The target is a DUF86 domain-containing protein from Candidatus Desantisbacteria, or possibly one domain of it.

Target sequence: MKDEDKDKFFIHSIFEEIKKIENFVENETYATFIKDEKLQYAIYKAFENIGEASKNISTGLKEKHTDIPWRELAGLRDKLSHGYFGIDCERIWEAVHRDVPAVKAGIEKLINE

The binder is a nanobody, numbered sequentially along its chain rather than by an antibody scheme.

Starting sequence: QVQLVESGGGLVQAGGSLRLSCAASGRTHILRGMGWFRQAPGKEREIVGAIKFVRNKLYYADSVRGRVTISRDYAQNTVYLQMNSLKPEDTAVYYCAATERGGRRVATRPEDYAYWGQGTQVTVSS

Folding the sequences together gives this model.
Amino acid sequence: MKDEDKDKFFIHSIFEEIKKIENFVENETYATFIKDEKLQYAIYKAFENIGEASKNISTGLKEKHTDIPWRELAGLRDKLSHGYFGIDCERIWEAVHRDVPAVKAGIEKLINE
Amino acid sequence: QVQLVESGGGLVQAGGSLRLSCAASGRTHILRGMGWFRQAPGKEREIVGAIKFVRNKLYYADSVRGRVTISRDYAQNTVYLQMNSLKPEDTAVYYCAATERGGRRVATRPEDYAYWGQGTQVTVSS
Repeated sequence: MKDEDKDKFFIHSIFEEIKKIENFVENETYATFIKDEKLQYAIYKAFENIGEASKNISTGLKEKHTDIPWRELAGLRDKLSHGYFGIDCERIWEAVHRDVPAVKAGIEKLINE
Repeated sequence: QVQLVESGGGLVQAGGSLRLSCAASGRTHILRGMGWFRQAPGKEREIVGAIKFVRNKLYYADSVRGRVTISRDYAQNTVYLQMNSLKPEDTAVYYCAATERGGRRVATRPEDYAYWGQGTQVTVSS
């Protein structure tokens, strides 16, 4: 598989995971989110998938698109847990409302290239 | 416990431009959206525009459509209102507001917003 085709696959995968997160949180508040363990796991898994996909994207593409926070994406899953105590709800909810919208803007540009 | 501080208001001639800023601090992780409202003397507070953080979904009132733009600084929890082609009718106190509410639609009513700034005066002279 050529690097360009591989990069396109993973970029689309990131975009699809972002859309899942948006759908999952649509009718929630922070208060309902912290009480919904199933939702917390679903969103955490989506962030794991985003981080994994971002690791497979070529260095060349990342260097061309520095407006996307590649380092932050790759580190998301570590920031979203308390080690062996589980998920960090505050960090997850913050990422949904800050990192996801910021990343989505850059990813949409890439998809449309 | 969210604080909102507006800035950028002032006096401007008709046809001019202003950029308002709203900085959020405190428990900002609970916020799902922010909006701009305005109130002229003797009138009800009315929406100017708003953004829903998820999906970056925007709403603009018909009275300002095409003349205003809302943008966001993700790192600084700051929302901006760029206003162009200002008219004397735009004279008002402009308030920043923030909401915890979910849902598919951008919140547009004052009662949808739990947090409010103190307001900044915008005066457009002829």

The site on the target combines an acidic helix-and-loop stretch from Glu22 to Tyr30 with a helical surface from Glu90 to Lys104, which includes Trp93 and His97. Every structure and outcome here is computed, and none has been tested in the lab. Each step makes one or more swaps in the template, the best nanobody so far, and is judged against it.

Problem: In the binder's CDR1 loop, His29 lies against target Tyr30 and Glu90, hydrogen bonding to Glu90 and, through its backbone, Trp93. Leu31 grazes target His97. What do H29F and L31V do?

Solution: The design ranks better and becomes the template. Phe29 gives up those hydrogen bonds but adds target Glu94 to its packing partners, while Val31 stays peripheral. Binder Arg55 loses a bond to the target's Glu22 backbone. Broader ring packing may explain the gain, though neither swap is tested alone.

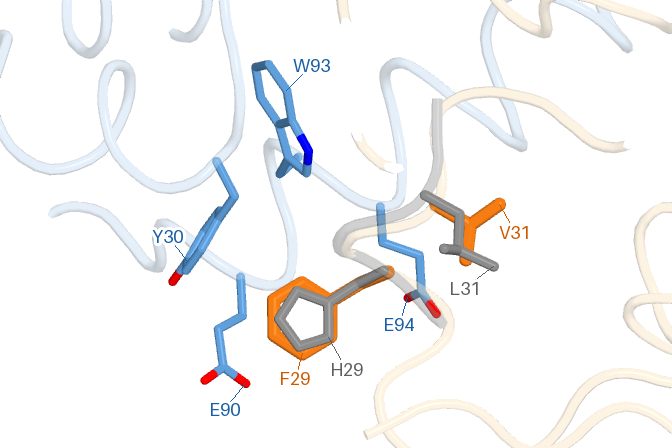
H29F and L31V, with old side chains in gray, new ones in orange, and target Tyr30, Glu90, Trp93 and Glu94 in blue. In every panel, a dashed line is a polar contact in that particular model; only those that persist from model to model count as bonds in the text.

Problem: Binder Asn56 rests on target Pro101 and bonds to its backbone, while Glu100 brushes target Thr29. How do N56D and E100K fare?

Solution: They rank far worse, and the nanobody cannot be placed reliably. Both swaps alter charge, but there are no contacts to show which matters.

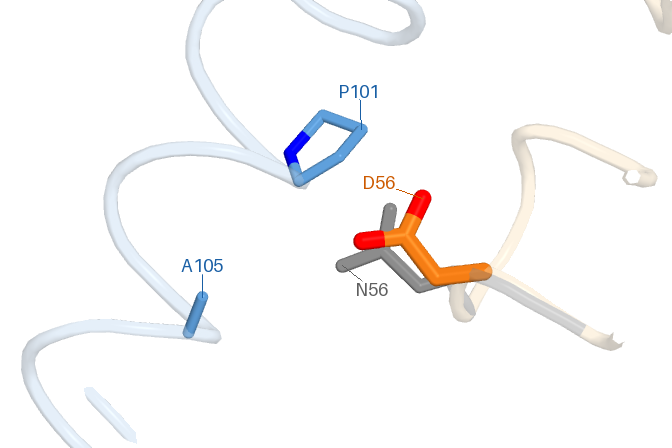
N56D, laid onto the earlier design's pose, near target Pro101 and Ala105.

Problem: Binder Phe29 sits against target Tyr30, Glu90 and Glu94. What happens with F29M?

Solution: Binding is predicted to be much weaker. Met29 keeps Tyr30 and makes a backbone bond to target Trp93, but leaves both glutamates. Binder Arg32 stops packing against target His97, and binder Arg55 nears the like-charged target Lys104. A flexible chain probably cannot replace the flat ring.

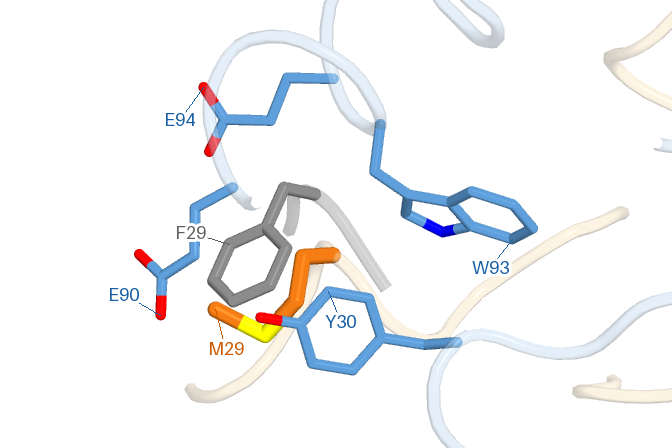
F29M beside target Tyr30, Glu90, Trp93 and Glu94.

Problem: Binder Val31 only skims target His97. Does V31D matter?

Solution: It is expected to reduce affinity sharply. Asp31 remains marginal, binder Tyr74 loses its packing with target Arg98, and binder Arg104 gains a salt bridge to target Glu26. These contacts hardly explain the drop; perhaps the charge unsettles CDR1.

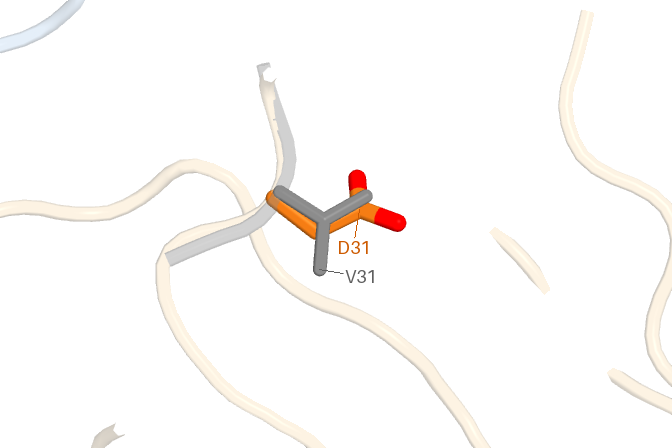
V31D, with no target residue close enough to draw.

Problem: Binder Arg32 hydrogen bonds to the target backbone at Val25, Glu26 and Glu28, leans on Trp93 and His97, and also bonds to that histidine. What comes of R32K?

Solution: The modelled interface improves, making this the new template. Lys32 keeps the links to Val25, Glu28 and His97 but drops Glu26 and Trp93. A slimmer side chain may fit more comfortably between the target's loop and helix.

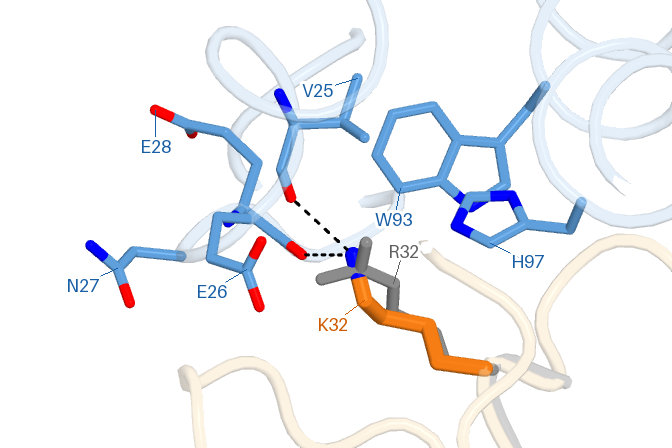
R32K among target Val25, Glu26, Glu28, Trp93 and His97.

Problem: Binder Phe29 now touches target Tyr30, Glu90, Trp93 and Glu94, and Phe53 meets target His97. In CDR3, Gly102 skirts the target loop and Arg104 rests on its Glu26. What about F29D, F53L, G102A and R104T?

Solution: This set ranks far worse and yields no dependable pose. An aspartate facing two target glutamates is a plausible cause, but the four swaps cannot be separated.

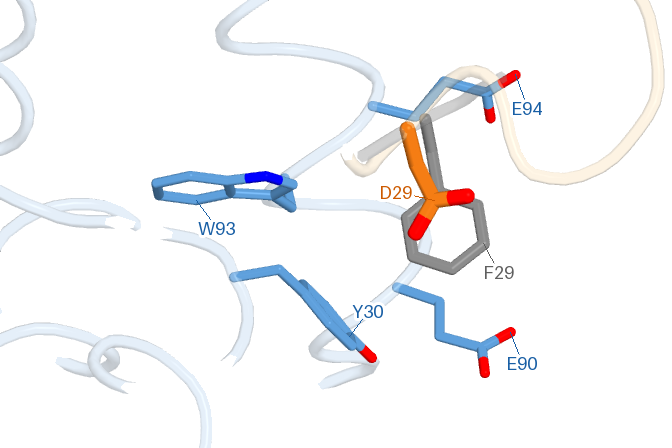
F29D with target Tyr30, Glu90, Trp93 and Glu94.

Problem: Binder Lys32 links the target loop to His97, and Lys52 forms a salt bridge with target Glu26. Phe53 contacts target His97, and Glu100 grazes target Thr29. Where do K32R, K52R, F53E and E100H lead?

Solution: The variant ranks far worse, with its placement uncertain. Arginine was workable at position 32 earlier, so suspicion falls on the others, perhaps the replacement of a packing ring by an acid.

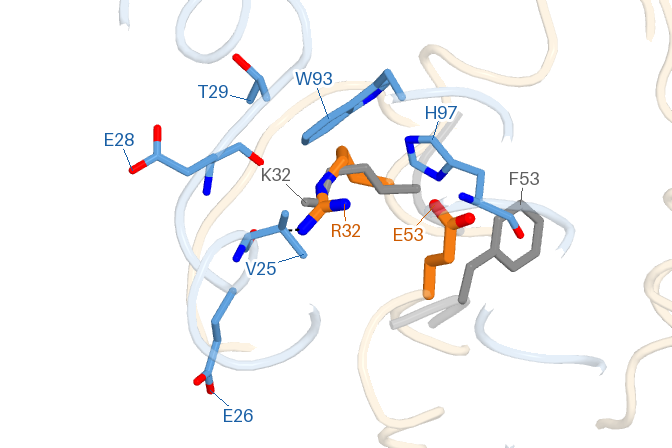
K32R and F53E near target Val25, Glu26, Trp93 and His97.

Problem: Binder Val31 and Glu100 scarcely reach the target, Lys32 bonds to its loop and His97, and Gly103 pairs backbone to backbone with its Glu26. What follows from V31S, K32Y, E100T and G103H?

Solution: Much weaker binding is predicted, and no trustworthy pose emerges. Bulky rings at positions 32 and 103 might crowd the target loop.

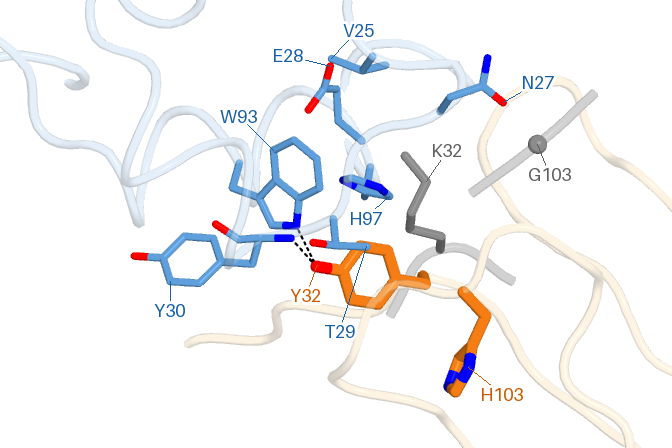
K32Y and G103H near target Val25, Asn27, Glu28, Trp93 and His97.

Problem: Binder Phe29 and Ile30 share target Tyr30, while Asn56 and Gly103 bond to the target backbone at Pro101 and Glu26, respectively. How do F29N, I30V, N56V and G103H compare?

Solution: They rank far below the template, without a settled binding geometry. Shrinking both partners of Tyr30 could contribute, though no swap is isolated.

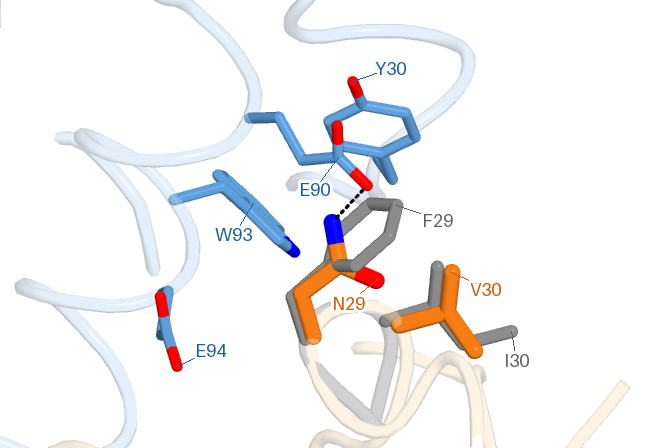
F29N and I30V beside target Tyr30, Glu90, Trp93 and Glu94.

Problem: Binder Arg55 forms salt bridges with target Glu22 and Glu26 and a hydrogen bond with Asn23. Phe29 covers the target's Tyr30 patch, and Asn56 and Gly103 hold its backbone. What do F29G, R55Q, N56S and G103E bring?

Solution: The modelled interface deteriorates badly. Gln55 retains only packing with Glu22, and the other three new residues make glancing contact. A new salt bridge from binder Arg27 to target Glu90 apparently cannot offset these losses.

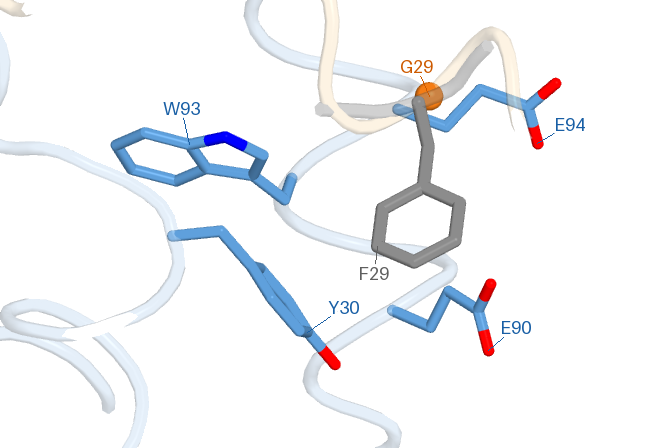
F29G facing target Tyr30, Glu90, Trp93 and Glu94.

Problem: In the binder's CDR2, Phe53 meets target His97, Val54 lies on target Glu22 and Val25, and Arg55 pairs with the target's glutamates. Gly102 brushes the target loop. What is the effect of F53M, V54I, R55G and G102V?

Solution: Affinity is expected to fall steeply. Met53 keeps His97 and Ile54 adds target Val96 and His97, while Val102 stays marginal. Gly55 forfeits the salt bridges, however, and binder Gly103 loses its backbone bond. Extra hydrophobic contact seems a poor trade for those polar links.

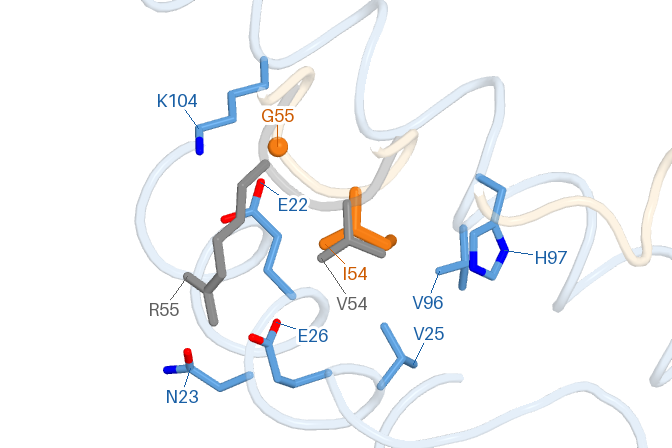
V54I and R55G near target Glu22, Val25, Glu26, Val96 and His97.

Problem: Binder Asn56 touches target Pro101 and bonds to its backbone. What does N56S do alone?

Solution: Predicted binding is about the same, and the template stays. Ser56 hardly reaches Pro101, which suggests the asparagine's contacts are dispensable.

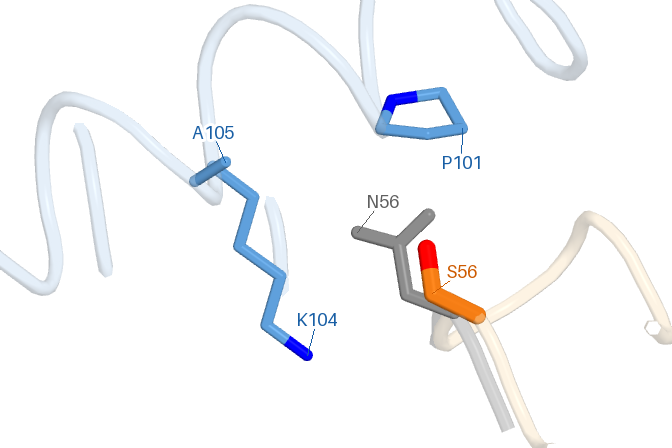
N56S near target Pro101, Lys104 and Ala105.

Problem: With binder Asn56 still on target Pro101, how does N56E fare?

Solution: It is predicted to bind more weakly. Glu56 loses the same contacts as serine did, so the penalty probably comes from its charge or length.

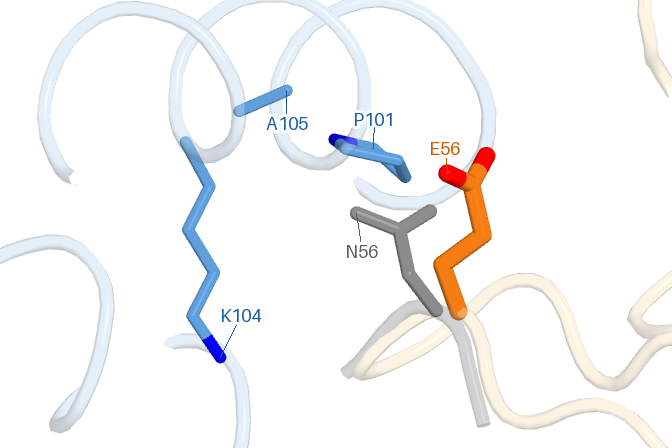
N56E near target Pro101, Lys104 and Ala105.

Problem: Binder Lys32 bonds to target Val25, Glu28 and His97, and Arg55 to target Glu22, Asn23 and Glu26. What happens with K32M and R55Y?

Solution: The pair ranks worse. Met32 settles against target Trp93 and His97 without hydrogen bonds. Tyr55 touches Glu22 and bonds to its backbone, but cannot form salt bridges. Removing two positive charges beside an acidic surface likely outweighs the added packing.

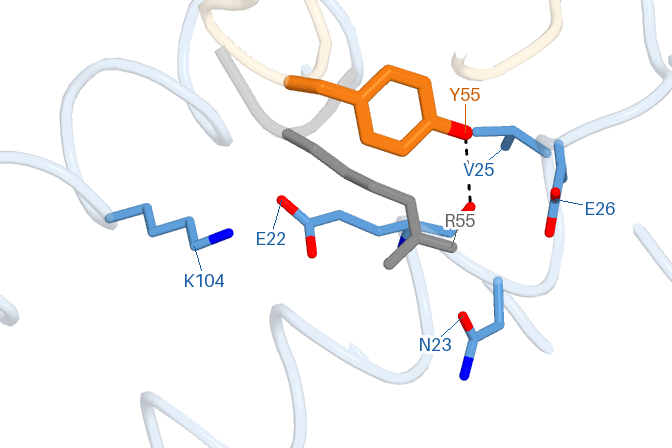
R55Y beside target Glu22, Asn23, Val25 and Glu26.

Problem: Binder Phe29 covers the patch around target Tyr30, and Phe53 leans on target His97. What do F29W and F53L change?

Solution: A large loss of affinity is expected. Trp29 keeps most of the old ring's partners, but Leu53 only grazes His97, and binder Asn56 lets go of target Pro101. Either the larger ring at 29 or the missing ring at 53 could be responsible.

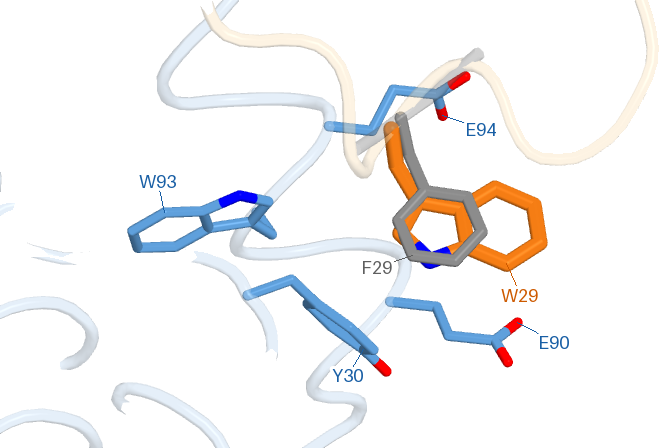
F29W against target Tyr30, Glu90, Trp93 and Glu94.

Problem: Binder Gly103 shares a backbone hydrogen bond with target Glu26. What about G103P?

Solution: The modelled interface deteriorates, and that bond disappears. Proline has no backbone NH and restricts the chain's shape, either of which could spoil the pairing.

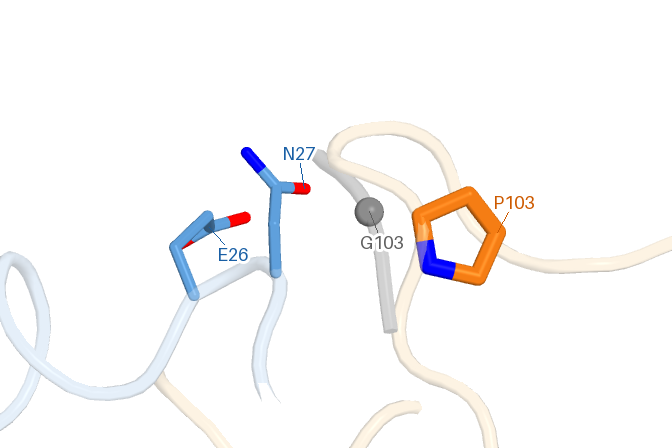
G103P next to target Glu26 and Asn27.

Problem: Binder Ile30 touches target Tyr30, Val54 meets target Glu22 and Val25, and Gly103 and Arg104 engage target Glu26. How do I30H, V54F, G103Q and R104N turn out?

Solution: They rank far worse, leaving no credible pose to inspect. Crowding by the larger residues at 54 or 103 is one guess.

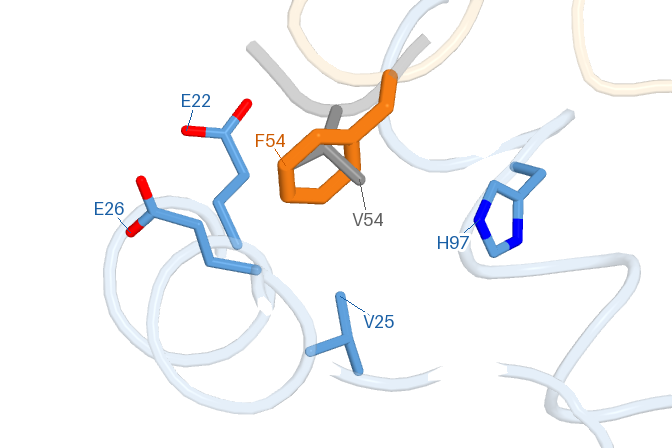
V54F near target Glu22, Val25, Glu26 and His97.

Problem: Binder Lys32 bridges the target loop and His97, while Met34 has no steady target contact. Gly102 skims that loop, and Arg104 lies on target Glu26. What results from K32A, M34T, G102S and R104G?

Solution: The design is predicted to bind more tightly and becomes the template. Ala32 nearly withdraws, and Thr34 stays out of contact. Ser102 now nestles against target Val25, Trp93 and His97, bonding to His97 and pairing backbones with Asn27 and Glu28. Gly104 replaces Gly103 in bonding to target Glu26, and binder Asn77 and Arg101 gain contacts with target Arg98 and Asn27, respectively. Trimming residue 32 plausibly makes room for CDR3, though no single swap can take the credit.

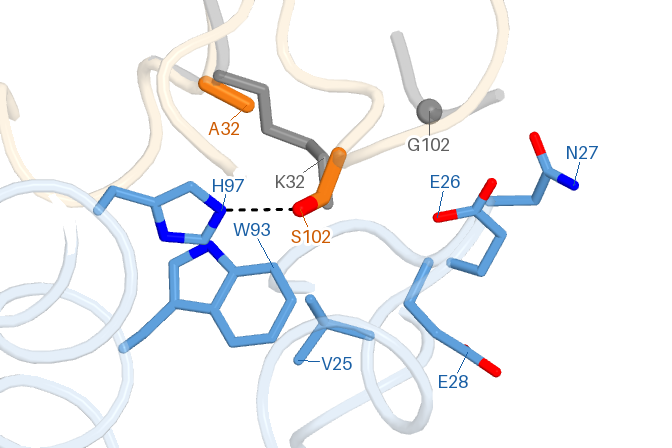
G102S and K32A among target Val25, Asn27, Glu28, Trp93 and His97.

This last template is the best design overall, carrying H29F, L31V, R32A (by way of lysine), M34T, G102S and R104G. It ranks far better than the start, and its interface is predicted with confidence.

Final sequence: QVQLVESGGGLVQAGGSLRLSCAASGRTFIVAGTGWFRQAPGKEREIVGAIKFVRNKLYYADSVRGRVTISRDYAQNTVYLQMNSLKPEDTAVYYCAATERSGGRVATRPEDYAYWGQGTQVTVSS

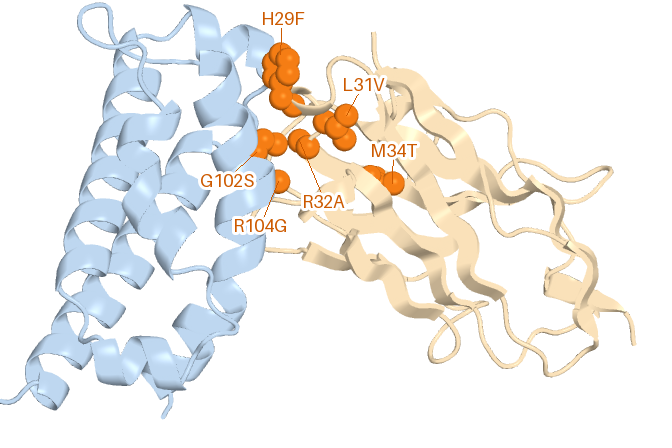
The final complex, with the target in pale blue, the binder in pale orange, and side chains that differ from the start as orange spheres.

The predictions favor phenylalanine at binder position 29, spread across target Tyr30, Glu90 and Glu94, with Ile30 alongside. In CDR2 they favor a ring at 53 against target His97, a compact hydrophobic residue at 54, and arginine at 55 facing target Glu22 and Glu26, although these were changed only in combinations. The binder's framework adds Arg72, Tyr74 and Asn77 along the target helix from His97 to Ala102.

The space between the target's loop and His97 appears to want a hydrogen-bonding partner for both sides. Binder Lys32 can serve, but the preferred arrangement has Ser102 there, with a small Ala32 and flexible glycines at 103 and 104. Position 56 accepts asparagine or serine. The clearest things to avoid, by these predictions, are methionine at 29, aspartate at 31, glutamate at 56 and proline at 103.